# Fitting a helical minibinder to SoxS

The binding site on SoxS, a protein from Alphaproteobacteria, poses a mixed chemical problem. Aromatic and aliphatic side chains lie beside charged residues and loop backbone, so a binder must cover greasy surface without stranding polar groups away from water. All structures and binding effects described here are computed predictions, not measurements.

Target sequence: MLMVEQDGCAYCRMWNADLGPIYPKTPEGKLAPLEHVQLRSDWDSGLEIGPRPVFTPTFILLEGTREVGRIEGYPGEDFFWGLLGMALRSAGADLPQPQ

Starting binder, 74 residues: SRRREVLERYPAYYRTFSAMADWYVEKHGGRASERALRKVLRLFKRLARDNANDQNISDEELEIIFEIYLELNQ

The binder meets the site mainly through helices 2 and 3 and the following loop. Each mutant is made from, and compared with, the current lead, initially the starting design. Target residues are always labelled as such; all others belong to the binder.

## 1. Ala48Met/Asp50Phe

In helix 3, Ala48 grazes target Phe55, while Asp50 rests against target Tyr11 and hydrogen-bonds to it. With these mutations applied, predicted binding is reduced. Met48 reaches target Phe55 and Phe50 still touches target Tyr11, but the hydrogen bond is gone, possibly costing more than the added packing repays.

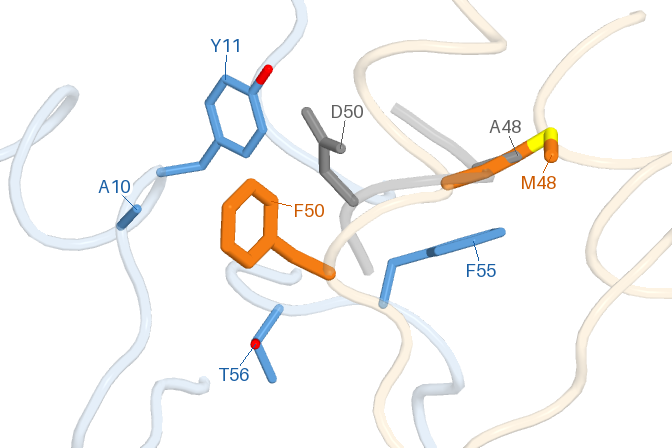
Ala48Met/Asp50Phe near target Tyr11 and Phe55, with the old binder overlaid on the new pose, old side chains gray, new ones orange and target residues blue. Each close-up shows one of several predicted models, with close polar atoms joined by dashes; a bond that most other predictions lack is treated as absent in the text.

## 2. Leu47Tyr/Asn51Tyr

Also in helix 3, Leu47 lies against target Gly73, and Asn51 skims target Val54, Phe55 and Thr56. Carrying both tyrosines, the binder is predicted to bind far worse than the current lead. Both rings reach target Tyr11, but Val40 leaves target Phe79, Phe44 leaves target Phe55, and Asn53 loses its hydrogen bond to target Gln6. The added bulk may displace the helix.

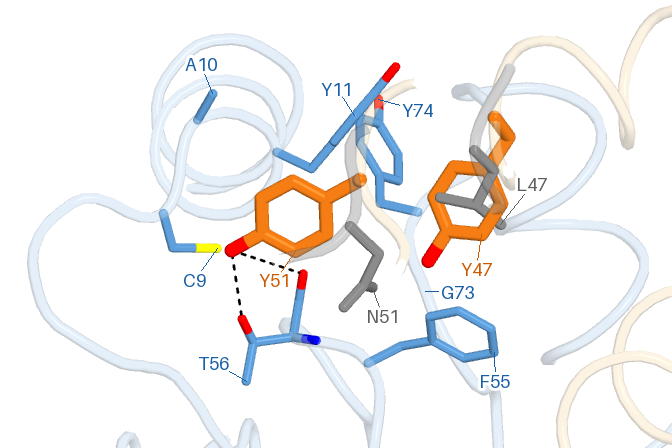
Leu47Tyr/Asn51Tyr with target Cys9, Tyr11, Gly73 and Tyr74.

## 3. Arg15Lys/Phe44Glu/Leu47Val

Arg15, in helix 2, forms a salt bridge with target Glu72, near the like charge of target Arg70. Phe44 and Leu47 cover target Phe55 and Gly73, respectively. Our model estimates that these mutations greatly diminish binding. No reliable pose emerges, so contacts cannot explain the result, although placing a carboxylate against an aromatic surface is plausibly costly.

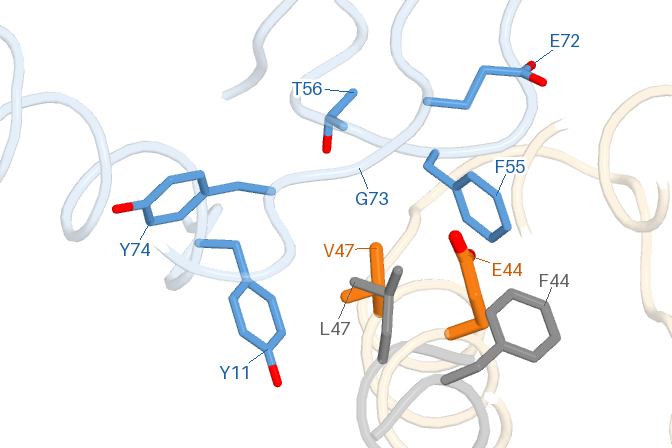
Phe44Glu and Leu47Val with target Tyr11, Phe55 and Gly73.

## 4. Tyr13Val/Arg15Met/Asp50Val

Tyr13, in helix 2, leans on target Phe55, while Arg15 and Asp50 make polar links to target Glu72 and Tyr11. In this mutant, the predicted interaction is severely weakened. The binder's placement is uncertain, but the new side chains can form neither link, and an aromatic ring is lost too. Any of these changes could contribute.

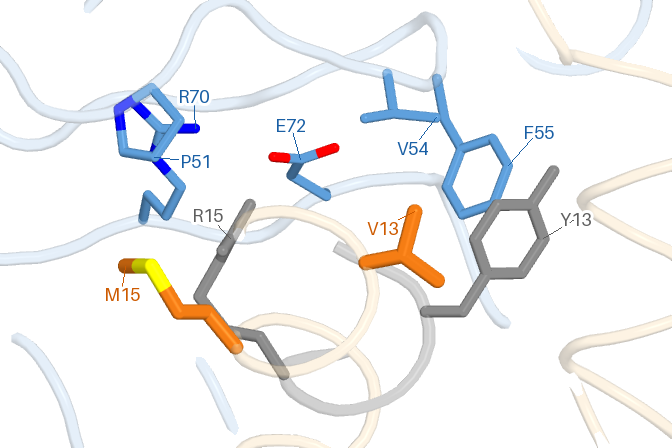
Tyr13Val and Arg15Met with target Phe55, Arg70 and Glu72.

## 5. Thr16Tyr/Leu47Ser

Thr16, in helix 2, touches target Phe55 and Glu72; Leu47 touches target Gly73. With this pair applied, predicted binding is roughly maintained, and the current lead stays. Tyr16 extends to target Gly73 and Pro75 and hydrogen-bonds to the backbone of target Tyr74, while Ser47 meets target Tyr11 and Pro75. Losses elsewhere, including Asn53's bond to target Gln6, may cancel the gains.

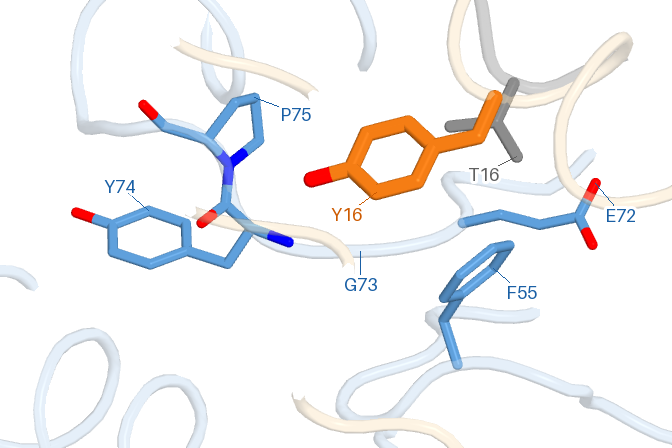
Thr16Tyr with target Phe55, Glu72, Tyr74 and Pro75.

## 6. Arg46Lys/Asn51Gln

Arg46, in helix 3, only brushes target Tyr11, and Asn51 is similarly loose against target Val54 through Thr56. Carrying these mutations, the binder is predicted to bind better and becomes the current lead.

Lys46 remains peripheral. Gln51 nestles against target Tyr11 and Tyr74 and hydrogen-bonds to the latter's backbone, while its own backbone pairs with that of target Thr56. An extra methylene probably brings the amide within reach of a partner, although neither mutation is tested alone.

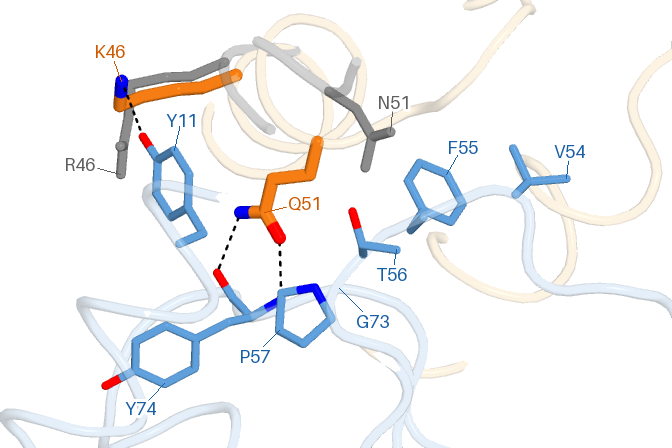
Arg46Lys/Asn51Gln with target Tyr11, Thr56 and Tyr74.

## 7. Met20Val/Asn53Met

Met20, in helix 2, spans target Pro75 and Phe79. Loop residue Asn53 hydrogen-bonds to target Gln6 and the backbone of target Val54. Our model estimates that this pair sharply diminishes binding. Met53 trades its side-chain hydrogen bonds for contact with target Leu39 and Thr56, and Val20 falls short of target Pro75. Leu47 also leaves target Gly73, suggesting looser central packing.

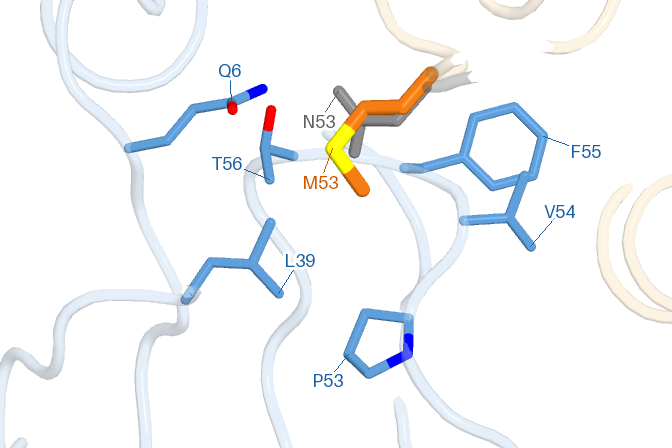
Asn53Met with target Gln6, Leu39, Val54 and Thr56.

## 8. Ala19Val/Val40Tyr

Ala19, in helix 2, lightly touches target Leu83 and Met86, while Val40, in helix 3, meets target Phe79. In this mutant, the modelled interaction is much weaker. Neither larger residue finds a new partner. Thr16 gains a hydrogen bond to target Glu72, but Leu47 leaves target Gly73. Crowding is possible, though the contacts do not explain so large a drop.

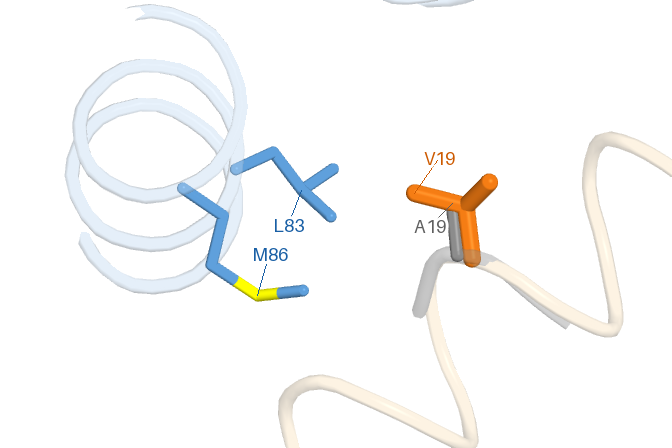
Ala19Val with target Leu83 and Met86.

## 9. Leu47His/Ala52Trp

In the current lead, Leu47 contacts target Phe55, Gly73 and Pro75, and loop residue Ala52 adjoins target Phe55. With these mutations applied, predicted binding is greatly reduced. His47 hydrogen-bonds to the backbone of target Pro75 but loses leucine's other partners, and Trp52 adds none. A polar bond may be poor compensation for that nonpolar fit.

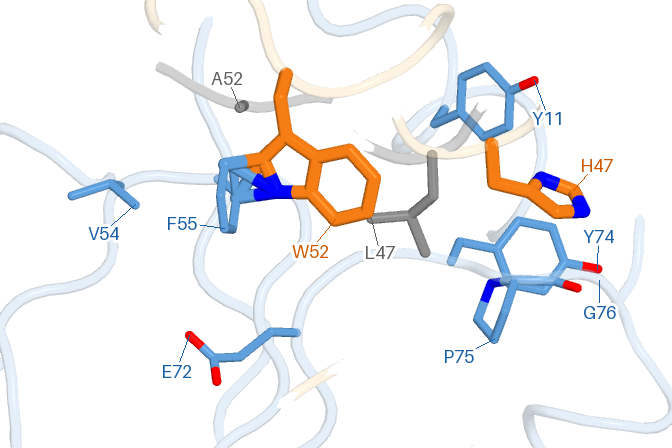
Leu47His/Ala52Trp with target Phe55 and Pro75.

## 10. Gln51Ser/Ala52Tyr

Gln51 engages target Tyr11, Thr56 and Tyr74, while Ala52 touches target Phe55. Carrying this pair, the binder is expected to bind worse than the current lead. Ser51 now lies against target Phe55 and Tyr52 against target Gln6, which loses its bond to Asn53. Serine seems too short to reproduce glutamine's network.

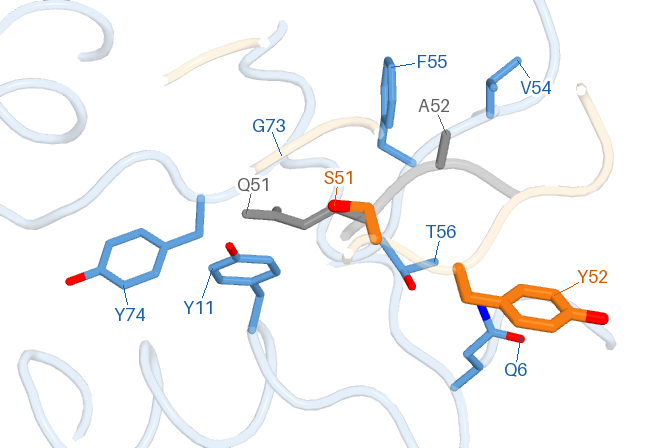
Gln51Ser/Ala52Tyr with target Gln6, Tyr11, Phe55 and Tyr74.

## 11. Glu26Tyr/Gln51Arg

Glu26, in helix 2, forms a salt bridge with target Arg89; Gln51 bonds to the backbone of target Thr56 and Tyr74. Our model estimates that these mutations diminish binding. Tyr26 finds no stable partner, and Arg51 exchanges glutamine's contacts for a backbone hydrogen bond to target Gln6. Length alone seems insufficient at position 51, though the lost salt bridge may also matter.

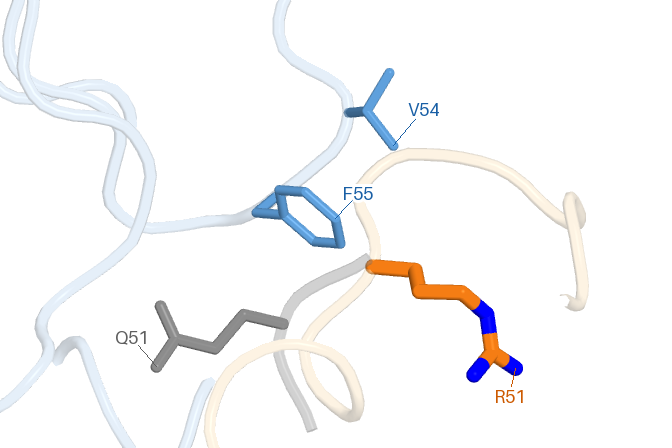
Gln51Arg near target Val54 and Phe55, with the old binder overlaid on the new pose.

## 12. Ala19Leu/Asp50Phe/Gln51Ser

Ala19 grazes target Leu83 and Met86, Asp50 bonds to target Tyr11, and Gln51 links target Thr56 and Tyr74. In this mutant, the predicted interaction is greatly weakened. Leu19 and Ser51 make only glancing contact, while Phe50 covers target Ala10 and Tyr11 without a hydrogen bond. Stripping neighboring polar anchors is a likely cause, consistent with mutants 1 and 10.

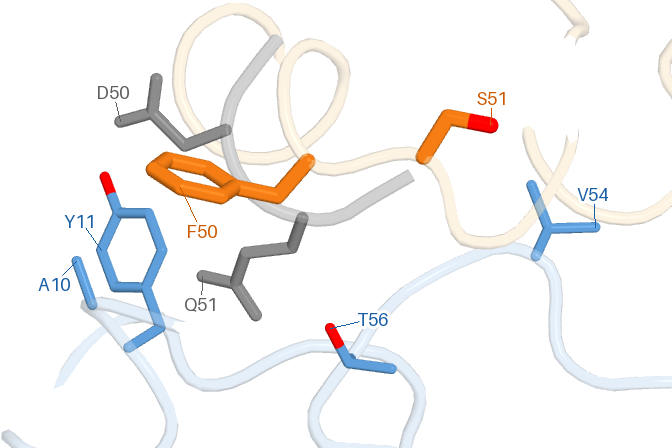
Asp50Phe and Gln51Ser near target Ala10, Tyr11 and Val54, with the old binder overlaid on the new pose.

## 13. Thr16Val/Asp50Glu/Asn53Val

Thr16 touches target Phe55 and Glu72, Asp50 bonds to target Tyr11, and Asn53 bonds to target Gln6 and Val54. With all three mutations applied, predicted binding is enhanced, and this becomes the current lead.

Val16 and Glu50 preserve their predecessors' contacts. Val53 gives up side-chain hydrogen bonds but settles against target Leu39, Val54 and Phe55, retaining the backbone pairing with target Val54. Burying more nonpolar surface plausibly helps, though no single mutation can be credited.

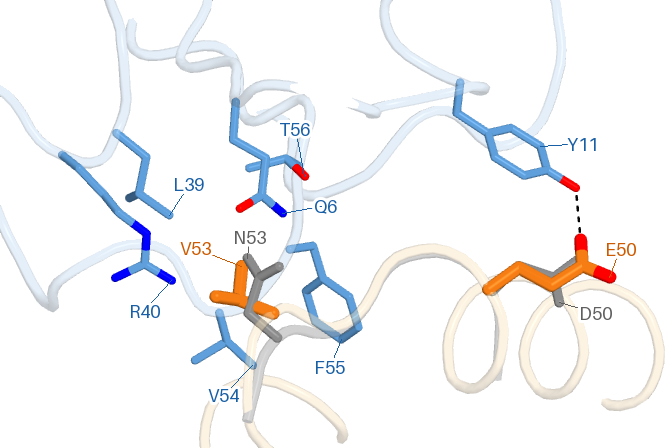
Asp50Glu and Asn53Val with target Tyr11, Leu39, Val54 and Phe55.

## 14. Val16Thr/Val53Lys

Val16 adjoins target Phe55 and Glu72, and Val53 covers target Leu39, Val54 and Phe55. Carrying these mutations, the binder is predicted to bind worse than the current lead. Thr16 keeps the same partners, whereas Lys53 retains only the backbone pairing. This points toward lost hydrophobic packing at position 53, without excluding an effect at 16.

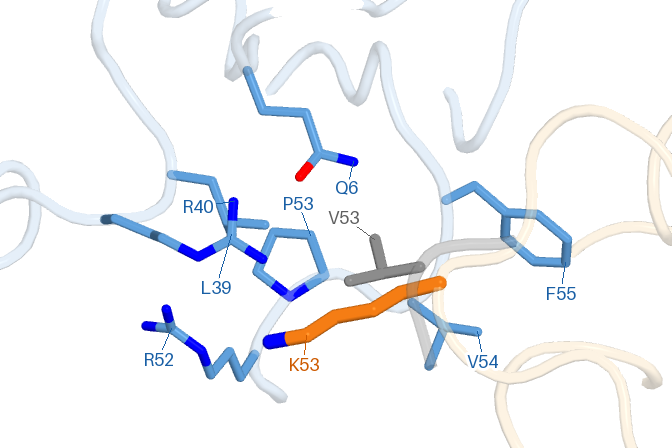
Val53Lys with target Leu39, Arg40, Val54 and Phe55.

## 15. Tyr13Phe/Leu43Val

Tyr13 now touches target Val54 and Phe55, while Leu43, in helix 3, meets target Phe79. Our model estimates that this pair boosts binding, so both mutations join the current lead. Phe13 stays on target Phe55 and Val43 on target Phe79, but positions 12 and 13 no longer press against target Val54. The contacts do not explain the gain; shedding a hydroxyl might make burial cheaper.

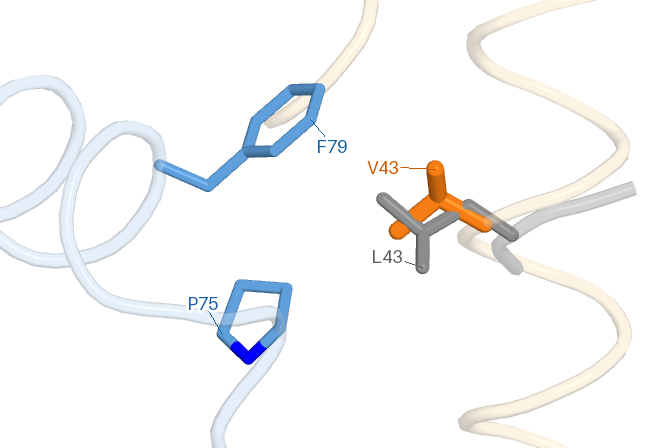
Leu43Val with target Pro75 and Phe79.

## 16. Val53Trp/Gln55Phe

In the loop, Val53 sits against target Leu39, Val54 and Phe55, and Gln55 against target Val54. In this mutant, the computed interaction is weakened. Both aromatics keep those partners, and Trp53 adds a hydrogen bond to the backbone of target Pro53. However, Asp54 loses its salt bridge with target Arg40, perhaps because the rings reshape the loop.

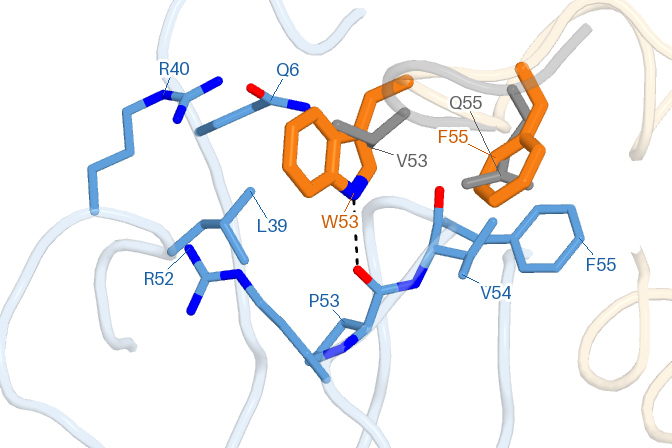
Val53Trp/Gln55Phe with target Leu39, Arg40, Pro53 and Val54.

## 17. Ala12Arg/Val43Trp/Gln51Met

Ala12, in helix 2, skims target Val54, Phe55 and Glu72. Val43 meets target Phe79, and Gln51 bonds to target Thr56 and Tyr74. With these mutations applied, predicted binding is drastically reduced. There is no dependable pose to interpret, but added bulk and loss of the glutamine amide are both plausible causes.

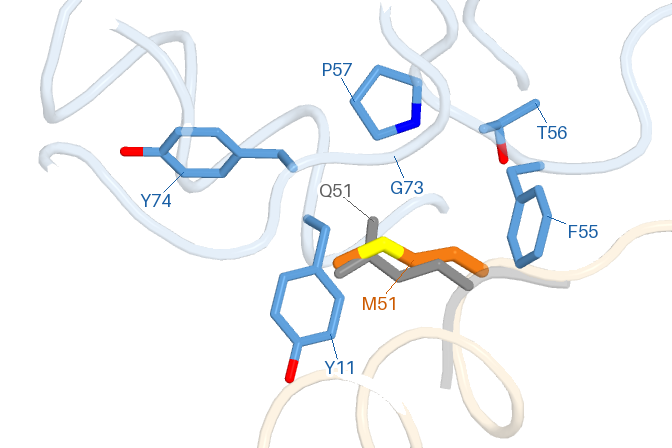
Gln51Met with target Tyr11, Thr56 and Tyr74.

## What this target asks of a binder

The best design is mutant 15, predicted to bind far better than the start. It carries Tyr13Phe/Thr16Val/Leu43Val/Arg46Lys/Asp50Glu/Asn51Gln/Asn53Val.

Final sequence: SRRREVLERYPAFYRVFSAMADWYVEKHGGRASERALRKVLRVFKKLAREQAVDQNISDEELEIIFEIYLELNQ

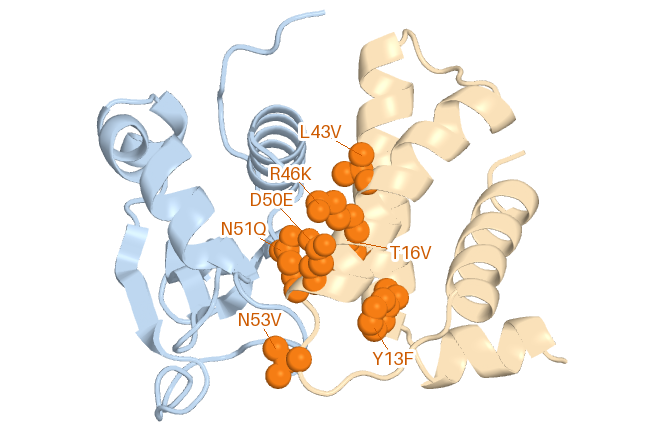
The final complex, with the target pale blue, the binder pale orange and side chains that differ from the start as orange spheres.

The predictions favor a closely fitted nonpolar center. Phe13, Val16, Leu47 and Ala52 surround target Phe55, while Met20, Trp23, Val40 and Val43 cover target Phe79. A compact hydrophobic residue at 53 suits target Leu39 and Val54.

Around this center, they favor specific polar partners: glutamine at 51 for the target's loop backbone, a carboxylate at 50 for target Tyr11, and salt bridges from Arg15, Glu26 and Asp54 to target Glu72, Arg89 and Arg40, respectively.

Because mutations come in groups, these preferences remain inferences. The predictions generally disfavor large aromatics at 40, 43, 47 and 50 through 53, charges against the hydrophobic patches, and shortening Met20 or Gln51. They favor small adjustments of length and polarity that improve the fit while keeping these polar anchors.